The target is the bacterial probable GTP-binding protein EngB.

Target sequence: MEFKKAHFVTGAPSLDVCPDAYYPEICLAGRSNVGKSSLINALVNHKGLARTSNTPGKTQQMNYYLVDDKAYLVDLPGFGYAKVSKKERERWGRDIREYLLERTTLRLVVHLVDIRHKPSKLDEEFFYWLGANRLPFIVVLSKGDKISRNKRQQSKARVKRILDEMNIEVPIVISSVKEDIGTSEVKDLISEFVS

Starting nanobody, numbered sequentially along the chain: QVQLVESGGGSAQPGGSLRLSCAVSGSINDIPAIGWFRQAPGKQRELVARIDLIYRKPNYADSVKGRFTISRDNGWNTVYLQSNSLKPEDSAVYYCNVVTIQLGFSDHDDYWGQGTQVTVSS

Computed backbone of the complex, before any changes:
Amino acid sequence: MEFKKAHFVTGAPSLDVCPDAYYPEICLAGRSNVGKSSLINALVNHKGLARTSNTPGKTQQMNYYLVDDKAYLVDLPGFGYAKVSKKERERWGRDIREYLLERTTLRLVVHLVDIRHKPSKLDEEFFYWLGANRLPFIVVLSKGDKISRNKRQQSKARVKRILDEMNIEVPIVISSVKEDIGTSEVKDLISEFVS
Amino acid sequence: QVQLVESGGGSAQPGGSLRLSCAVSGSINDIPAIGWFRQAPGKQRELVARIDLIYRKPNYADSVKGRFTISRDNGWNTVYLQSNSLKPEDSAVYYCNVVTIQLGFSDHDDYWGQGTQVTVSS
Repeated sequence: MEFKKAHFVTGAPSLDVCPDAYYPEICLAGRSNVGKSSLINALVNHKGLARTSNTPGKTQQMNYYLVDDKAYLVDLPGFGYAKVSKKERERWGRDIREYLLERTTLRLVVHLVDIRHKPSKLDEEFFYWLGANRLPFIVVLSKGDKISRNKRQQSKARVKRILDEMNIEVPIVISSVKEDIGTSEVKDLISEFVS
Repeated sequence: QVQLVESGGGSAQPGGSLRLSCAVSGSINDIPAIGWFRQAPGKQRELVARIDLIYRKPNYADSVKGRFTISRDNGWNTVYLQSNSLKPEDSAVYYCNVVTIQLGFSDHDDYWGQGTQVTVSS
């Protein structure tokens, strides 16, 4: 894929209303404010295509973007919302689980972790769950421009160790949208899984 | 939904052994941890042993270290507590406990068995 053109297709609150499963899909996952929308915009070189707003009271949706008329990028709702009821969190978890397990065209999960922090318990549980369900994924350590090169490598090694303890071996990419670090590597990985 | 069925309780002599079993139904892929708790009359429920399935690490209460072993079968639908060198103070109702992952959030749902009585003679 060349990532030359992209446009918003739809927002889907659940699997039932996702677009027809015609194109291969790559979904982006991670905690709110980890930089998912910024990464999408950098991948397709389109400032403002994916929006970063988390408006309270609105239904959480999976936002579909068609890239190069060949694949969907799917922006999942951010993890760790504290502003929603327990019932809504349970519905969100059920809907996302159903998508991840039953969406036949899903080829890769791109999970973002802010490089400045160790993975949270939430991130570790998601790594475990993805591995247990044999779902292909990569880890992107976002906001690499916020720390030194030595600290970037330390963060990558820490995540590698966590995954090794789970018997999981997946690519770990350091990224920075501001400094254009890792974008090309993420594109190459996405292209590999959609081919 | 997760369901738990405990078995293997009963009476033992001091120094004896019992093997408790917990059969777990439902998807194991959502279960980051499974454990055994116990409650003696007039006391609070306490952790006995727990296995962290994320890191594959058992954890034991100090009162049972070296005497009790938590394990799972190869299919892992059954978790065992091998209780050796039993003492009268081990007498309690033993409960299997499972927590399940709530994707996207740190909340877990707890599931408990009905309990199985262990009685060690004095």

All structures and outcomes here are predictions drawn from models of the interface, not measurements.

## Variant 1: position 105

The first substitution is phenylalanine 105 to threonine, in the binder's CDR3 loop, where the ring rests against the target's Gly80, Val84, Arg89 and Trp92. The variant ranks lower than the starting design, which remains the current lead. The binder shifts, and its threonine only grazes target Glu90 and Arg94, suggesting that the ring helps seat the starting design.

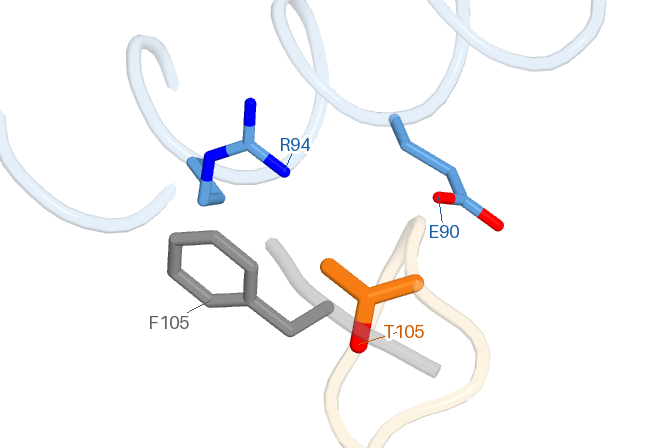
Phenylalanine 105 (gray, overlaid on the new pose) to threonine (orange), with target Glu90 and Arg94 (blue). Each close-up shows one of several predicted models, with close polar atoms joined by dashes; the text follows the consensus of the predictions, so the two can differ.

## Variant 2: position 105

Phenylalanine 105 to glutamine replaces the same ring with a longer polar side chain than threonine. This variant ranks far lower, and no reliable binding arrangement emerges. A flexible amide is probably a poor stand-in for the ring beside target Trp92.

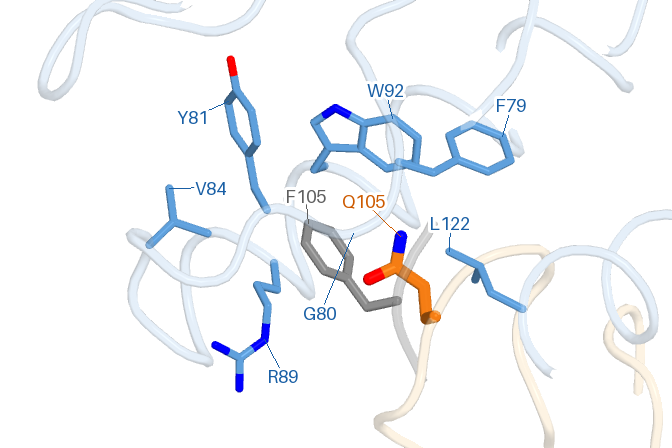
Phenylalanine 105 to glutamine, overlaid on the earlier pose, with target Gly80, Val84, Arg89 and Trp92.

## Variant 3: positions 54 and 102

Isoleucine 54 to alanine in CDR2 comes with glutamine 102 to valine in CDR3. The isoleucine contacts target Glu125, Tyr128 and Met166, and the glutamine contacts target Glu90. Together they rank lower. The alanine keeps only Tyr128, the valine merely brushes target Arg89, and binder Ile101 loses its backbone hydrogen bond to target Arg97. Reduced packing is a likely cause, though neither substitution is isolated.

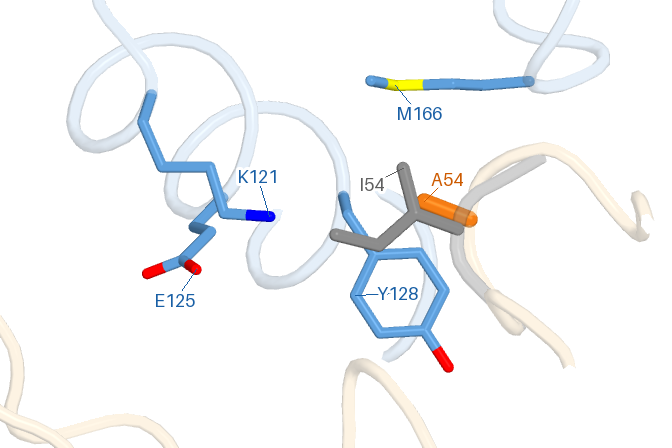
Isoleucine 54 to alanine, with target Lys121, Glu125, Tyr128 and Met166.

## Variant 4: position 32

Proline 32 to lysine changes a CDR1 residue that hardly reaches target Tyr128. The variant ranks far higher and becomes the current lead. The lysine forms a salt bridge with target Glu125. Giving this acidic residue a positive partner appears to outweigh the packing that binder Ile54 and Tyr55 lose around target Glu165 and Met166.

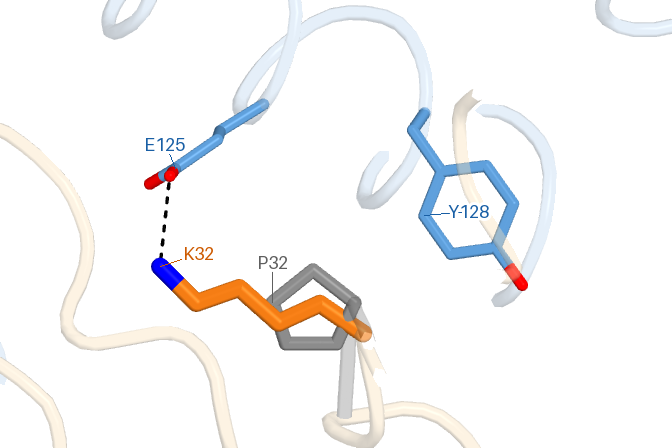
Proline 32 to lysine, with target Glu125 and Tyr128.

## Variant 5: positions 29 and 104

This variant combines asparagine 29 to glutamate in CDR1 with glycine 104 to alanine in CDR3. The asparagine touches target Ala132 and hydrogen-bonds to target Asn133, while the glycine shares a backbone hydrogen bond with target Gly80. The pair ranks far lower. Both hydrogen bonds disappear, leaving the glutamate against Asn133 and the alanine against target Phe79. Either loss could matter, as could restricting the flexible glycine backbone.

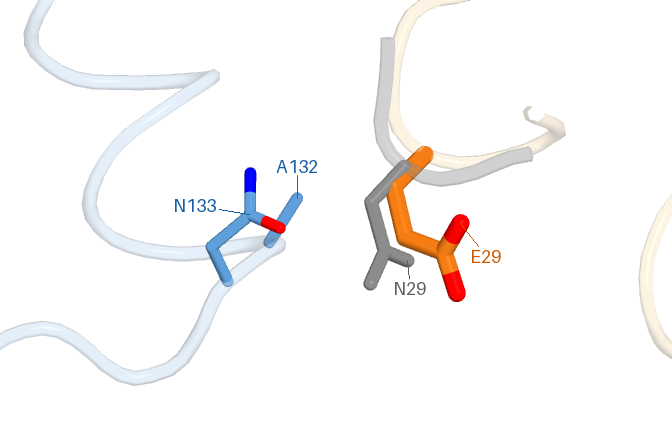
Asparagine 29 to glutamate, with target Ala132 and Asn133.

## Variant 6: positions 58 and 105

Proline 58 to isoleucine in CDR2 accompanies phenylalanine 105 to threonine. The proline has no lasting target contact, and the ring now lies against target Gly80, Arg89 and Trp92. The variant ranks higher, so both substitutions enter the current lead.

Binder Ile58 makes no steady contact either, but Thr105 packs against target Arg89 and hydrogen-bonds to it. Since threonine alone ranks lower in the starting design, its effect may depend on binder Lys32 or Ile58. Alternatively, removing the proline may supply the gain indirectly.

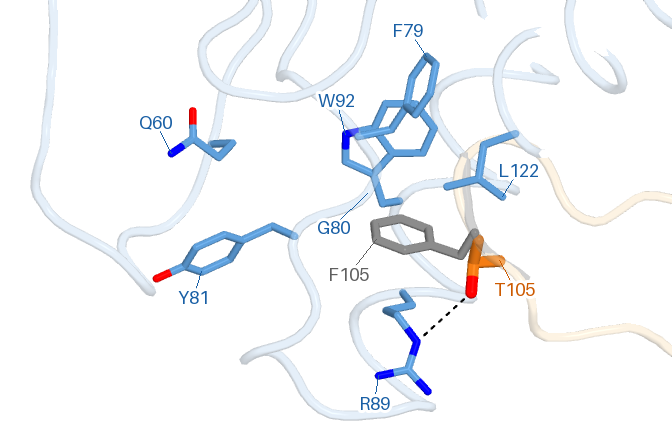
Phenylalanine 105 to threonine, with target residues including Gly80, Arg89 and Trp92.

## Variant 7: positions 29 and 107

Asparagine 29 to arginine is paired with aspartate 107 to glutamate in CDR3. The asparagine lies against target Ala132 and Asn133; the aspartate touches target Lys86 and forms a salt bridge with target Arg89. The ranking is about the same, and neither is kept. Both new residues preserve those contacts, which may explain the tie, although the arginine nears the positive target Arg134 and binder Thr105 loses its hydrogen bond.

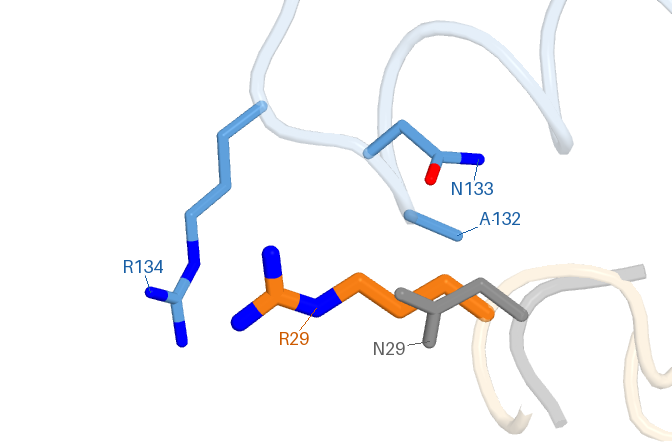
Asparagine 29 to arginine, with target Ala132, Asn133 and Arg134.

## Variant 8: position 55

Tyrosine 55 to phenylalanine removes the hydroxyl from a CDR2 residue that hydrogen-bonds to target Glu124. The variant ranks about level, leaving the current lead in place. The ring still touches Glu124 and adds target Glu165 and Met166, so extra packing may offset the lost bond.

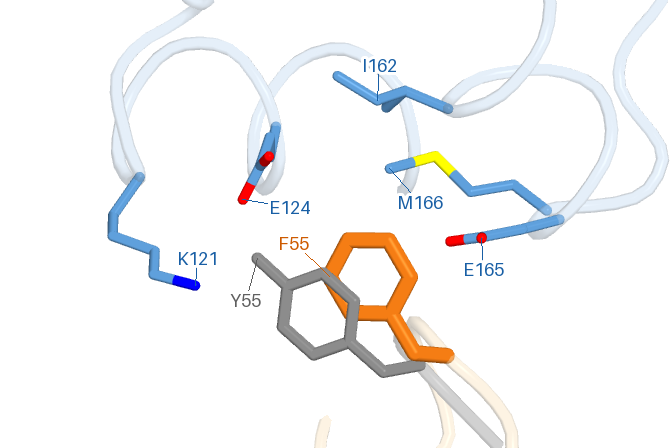
Tyrosine 55 to phenylalanine, with target residues including Glu124, Glu165 and Met166.

## Variant 9: position 106

Serine 106 to alanine alters a CDR3 residue that only skims target Leu122. The ranking hardly moves, and serine stays. Alanine makes the same faint contact, suggesting that the hydroxyl contributes little.

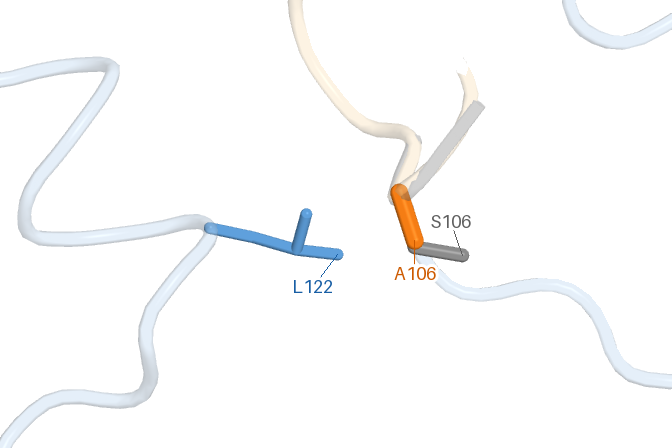
Serine 106 to alanine, with target Leu122.

## Variant 10: position 103

Leucine 103 to arginine changes the CDR3 side chain nestled among target Arg97, Phe126 and Trp129. It ranks far lower, and the binder cannot be placed with confidence. A positive charge is probably unwelcome between aromatic rings and another arginine, where it would have to shed water.

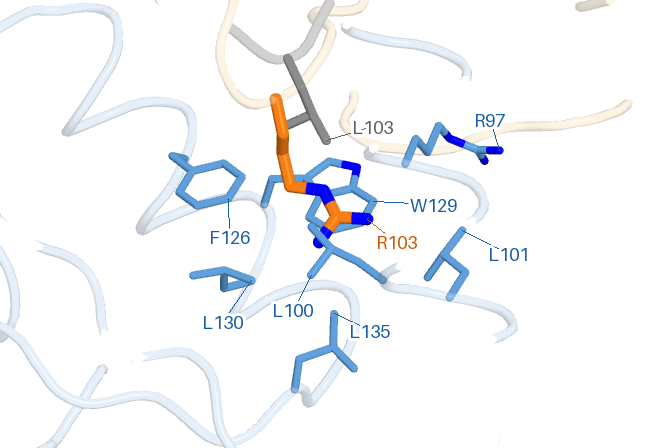
Leucine 103 to arginine, overlaid on the earlier pose, with target residues including Arg97, Phe126 and Trp129.

## Variant 11: position 103

Leucine 103 to isoleucine moves the side chain's branch point within the same pocket. The result is roughly a tie, and leucine is retained. Isoleucine keeps leucine's partners and adds target Phe79, while binder Ile101 loses target Tyr128 and binder Thr105 loses its hydrogen bond. The pocket seems to accept either aliphatic shape.

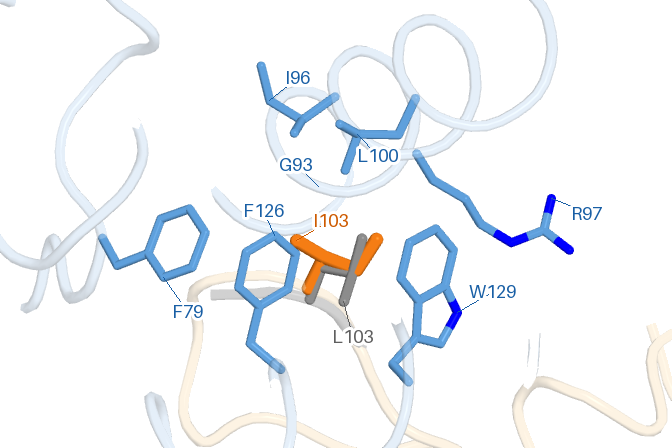
Leucine 103 to isoleucine, with target residues including Phe79, Arg97, Phe126 and Trp129.

## Variant 12: position 53

Leucine 53 to phenylalanine enlarges a CDR2 residue in glancing contact with target Tyr128. It ranks about the same and is not adopted. The ring still only grazes Tyr128, so its bulk apparently goes unused. Elsewhere, binder Arg56 gains a hydrogen bond to the backbone of target Glu165, and binder Ile101 loses contact with target Glu125.

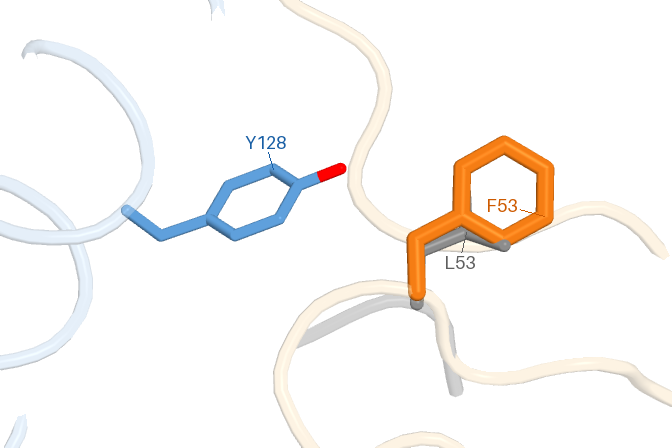
Leucine 53 to phenylalanine, with target Tyr128.

## Variant 13: position 53

Leucine 53 to methionine puts a more flexible chain beside target Tyr128. With the ranking essentially unchanged, the current lead stands. The contact remains marginal, as expected of a position at the rim of the interface.

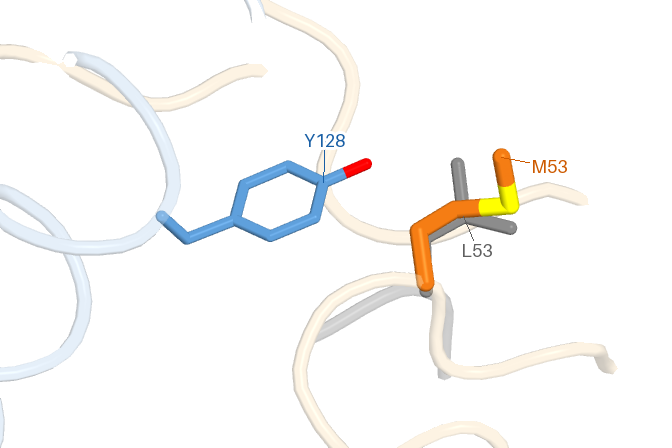
Leucine 53 to methionine, with target Tyr128.

## Variant 14: positions 103 and 104

Leucine 103 to phenylalanine comes with glycine 104 to asparagine. The leucine contacts target Arg97, Phe126 and Trp129, while the glycine now only brushes target Phe79, Gly80, Trp92 and Leu122. The variant ranks far lower.

Phenylalanine keeps the pocket contacts and adds target Gly93. Asparagine presses against target Phe79, Arg89 and Trp92 and hydrogen-bonds to the backbones of Gly80 and Arg89. However, binder Thr105 loses its hold on Arg89, and binder Asp107 moves its salt bridge from Arg89 to target Lys86. The added bulk may distort the loop, but neither substitution can be blamed alone.

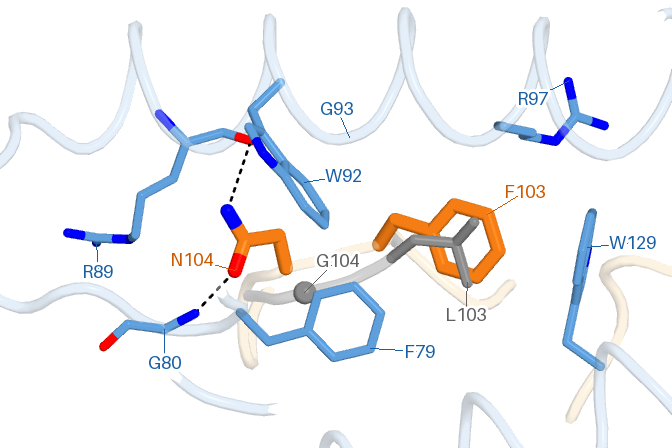
Leucine 103 to phenylalanine and glycine 104 to asparagine, with target residues including Gly80, Arg89, Trp92 and Trp129.

## Variant 15: positions 32 and 102

Lysine 32 to proline is combined with glutamine 102 to proline. The lysine forms the salt bridge with target Glu125, whereas the glutamine now lightly touches target Glu90 and Glu125. This pair ranks far lower and yields no dependable pose. Removing the salt bridge probably contributes, given variant 4, and a proline may also strain CDR3.

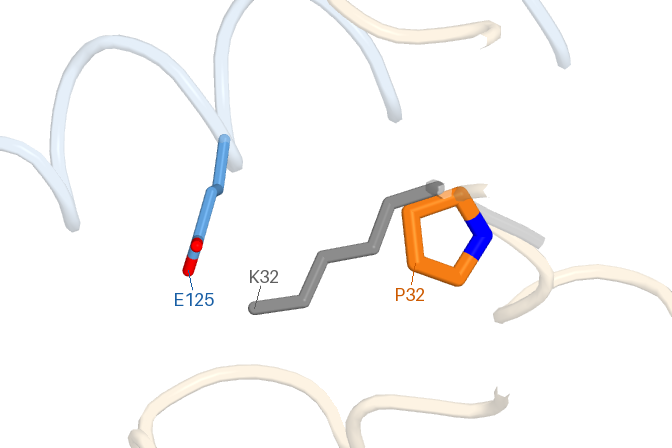
Lysine 32 to proline, with target Glu125.

## Variant 16: position 100

Threonine 100 to valine swaps a hydroxyl for a methyl at a CDR3 position without persistent target contact. It ranks about level and is set aside. Valine does not engage the target either, which probably explains the tie, although binder Ile101 loses its packing against target Glu125.

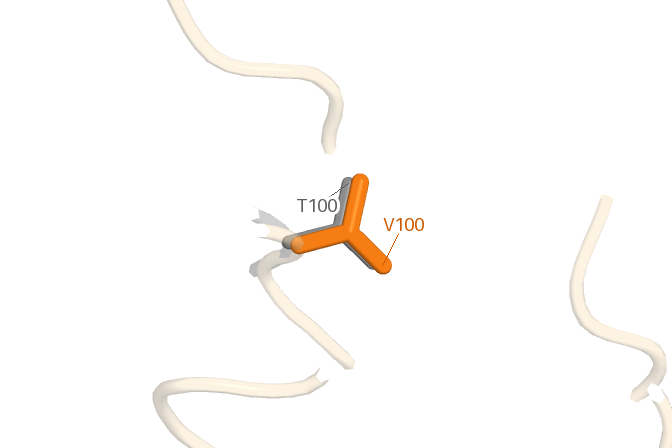
Threonine 100 to valine, with no target residue near enough to draw.

## Variant 17: position 102

Glutamine 102 to isoleucine replaces the polar side chain that skims target Glu90 and Glu125. The variant ranks higher and becomes the current lead. Isoleucine packs against Glu90, plausibly along the nonpolar part of its side chain, and binder Asp30 gains packing against target Arg97. The shorter valine in variant 3 lacks the Glu90 contact, so reach may matter, though that variant differs elsewhere too.

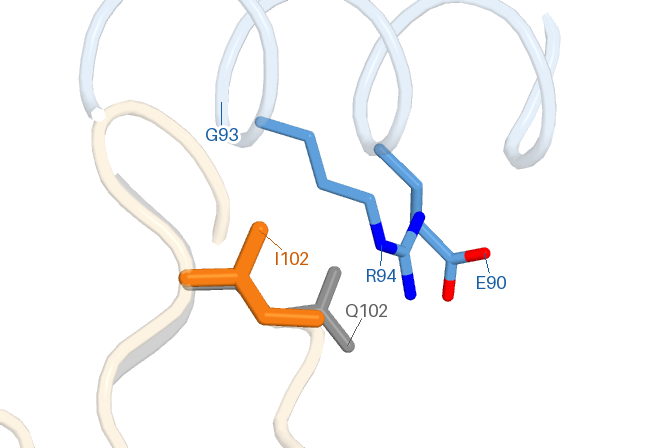
Glutamine 102 to isoleucine, with target Glu90, Gly93 and Arg94.

## The resulting design

Variant 17 is the best overall and ranks far higher than the start. It carries proline 32 to lysine, proline 58 to isoleucine, glutamine 102 to isoleucine and phenylalanine 105 to threonine, and its interface is predicted with confidence.

Final sequence: QVQLVESGGGSAQPGGSLRLSCAVSGSINDIKAIGWFRQAPGKQRELVARIDLIYRKINYADSVKGRFTISRDNGWNTVYLQSNSLKPEDSAVYYCNVVTIILGTSDHDDYWGQGTQVTVSS

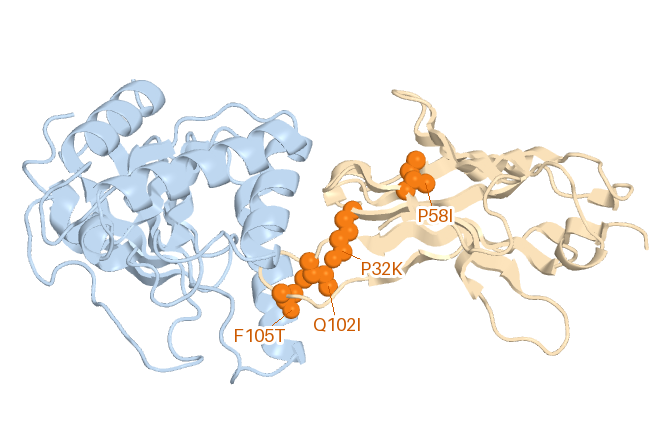
The final complex, with the target pale blue, the binder pale orange and the substituted side chains as orange spheres.

## What EngB wants from a binder

The predictions favor a hydrophobic CDR3 center surrounded by matched charges. Binder position 103 suits leucine or isoleucine against target Arg97, Phe126 and Trp129, with isoleucines at 101 and 102 covering target Glu125, Trp129 and Glu90. Binder Lys32, paired with target Glu125, gives the clearest single gain, while acidic residues at binder positions 30 and 107 meet target Arg97 and Arg89, respectively. Binder Ile54 and an aromatic residue at 55 add packing along the target helix bearing Glu124 and Tyr128.

The models disfavor arginine at binder position 103 and glutamine at 105, and support threonine at 105 only alongside Lys32 and Ile58. Binder Gly104 is safest kept, since both variants replacing it rank far lower, although each carries another substitution. The changes tried at binder positions 53, 100 and 106 leave predicted binding about the same.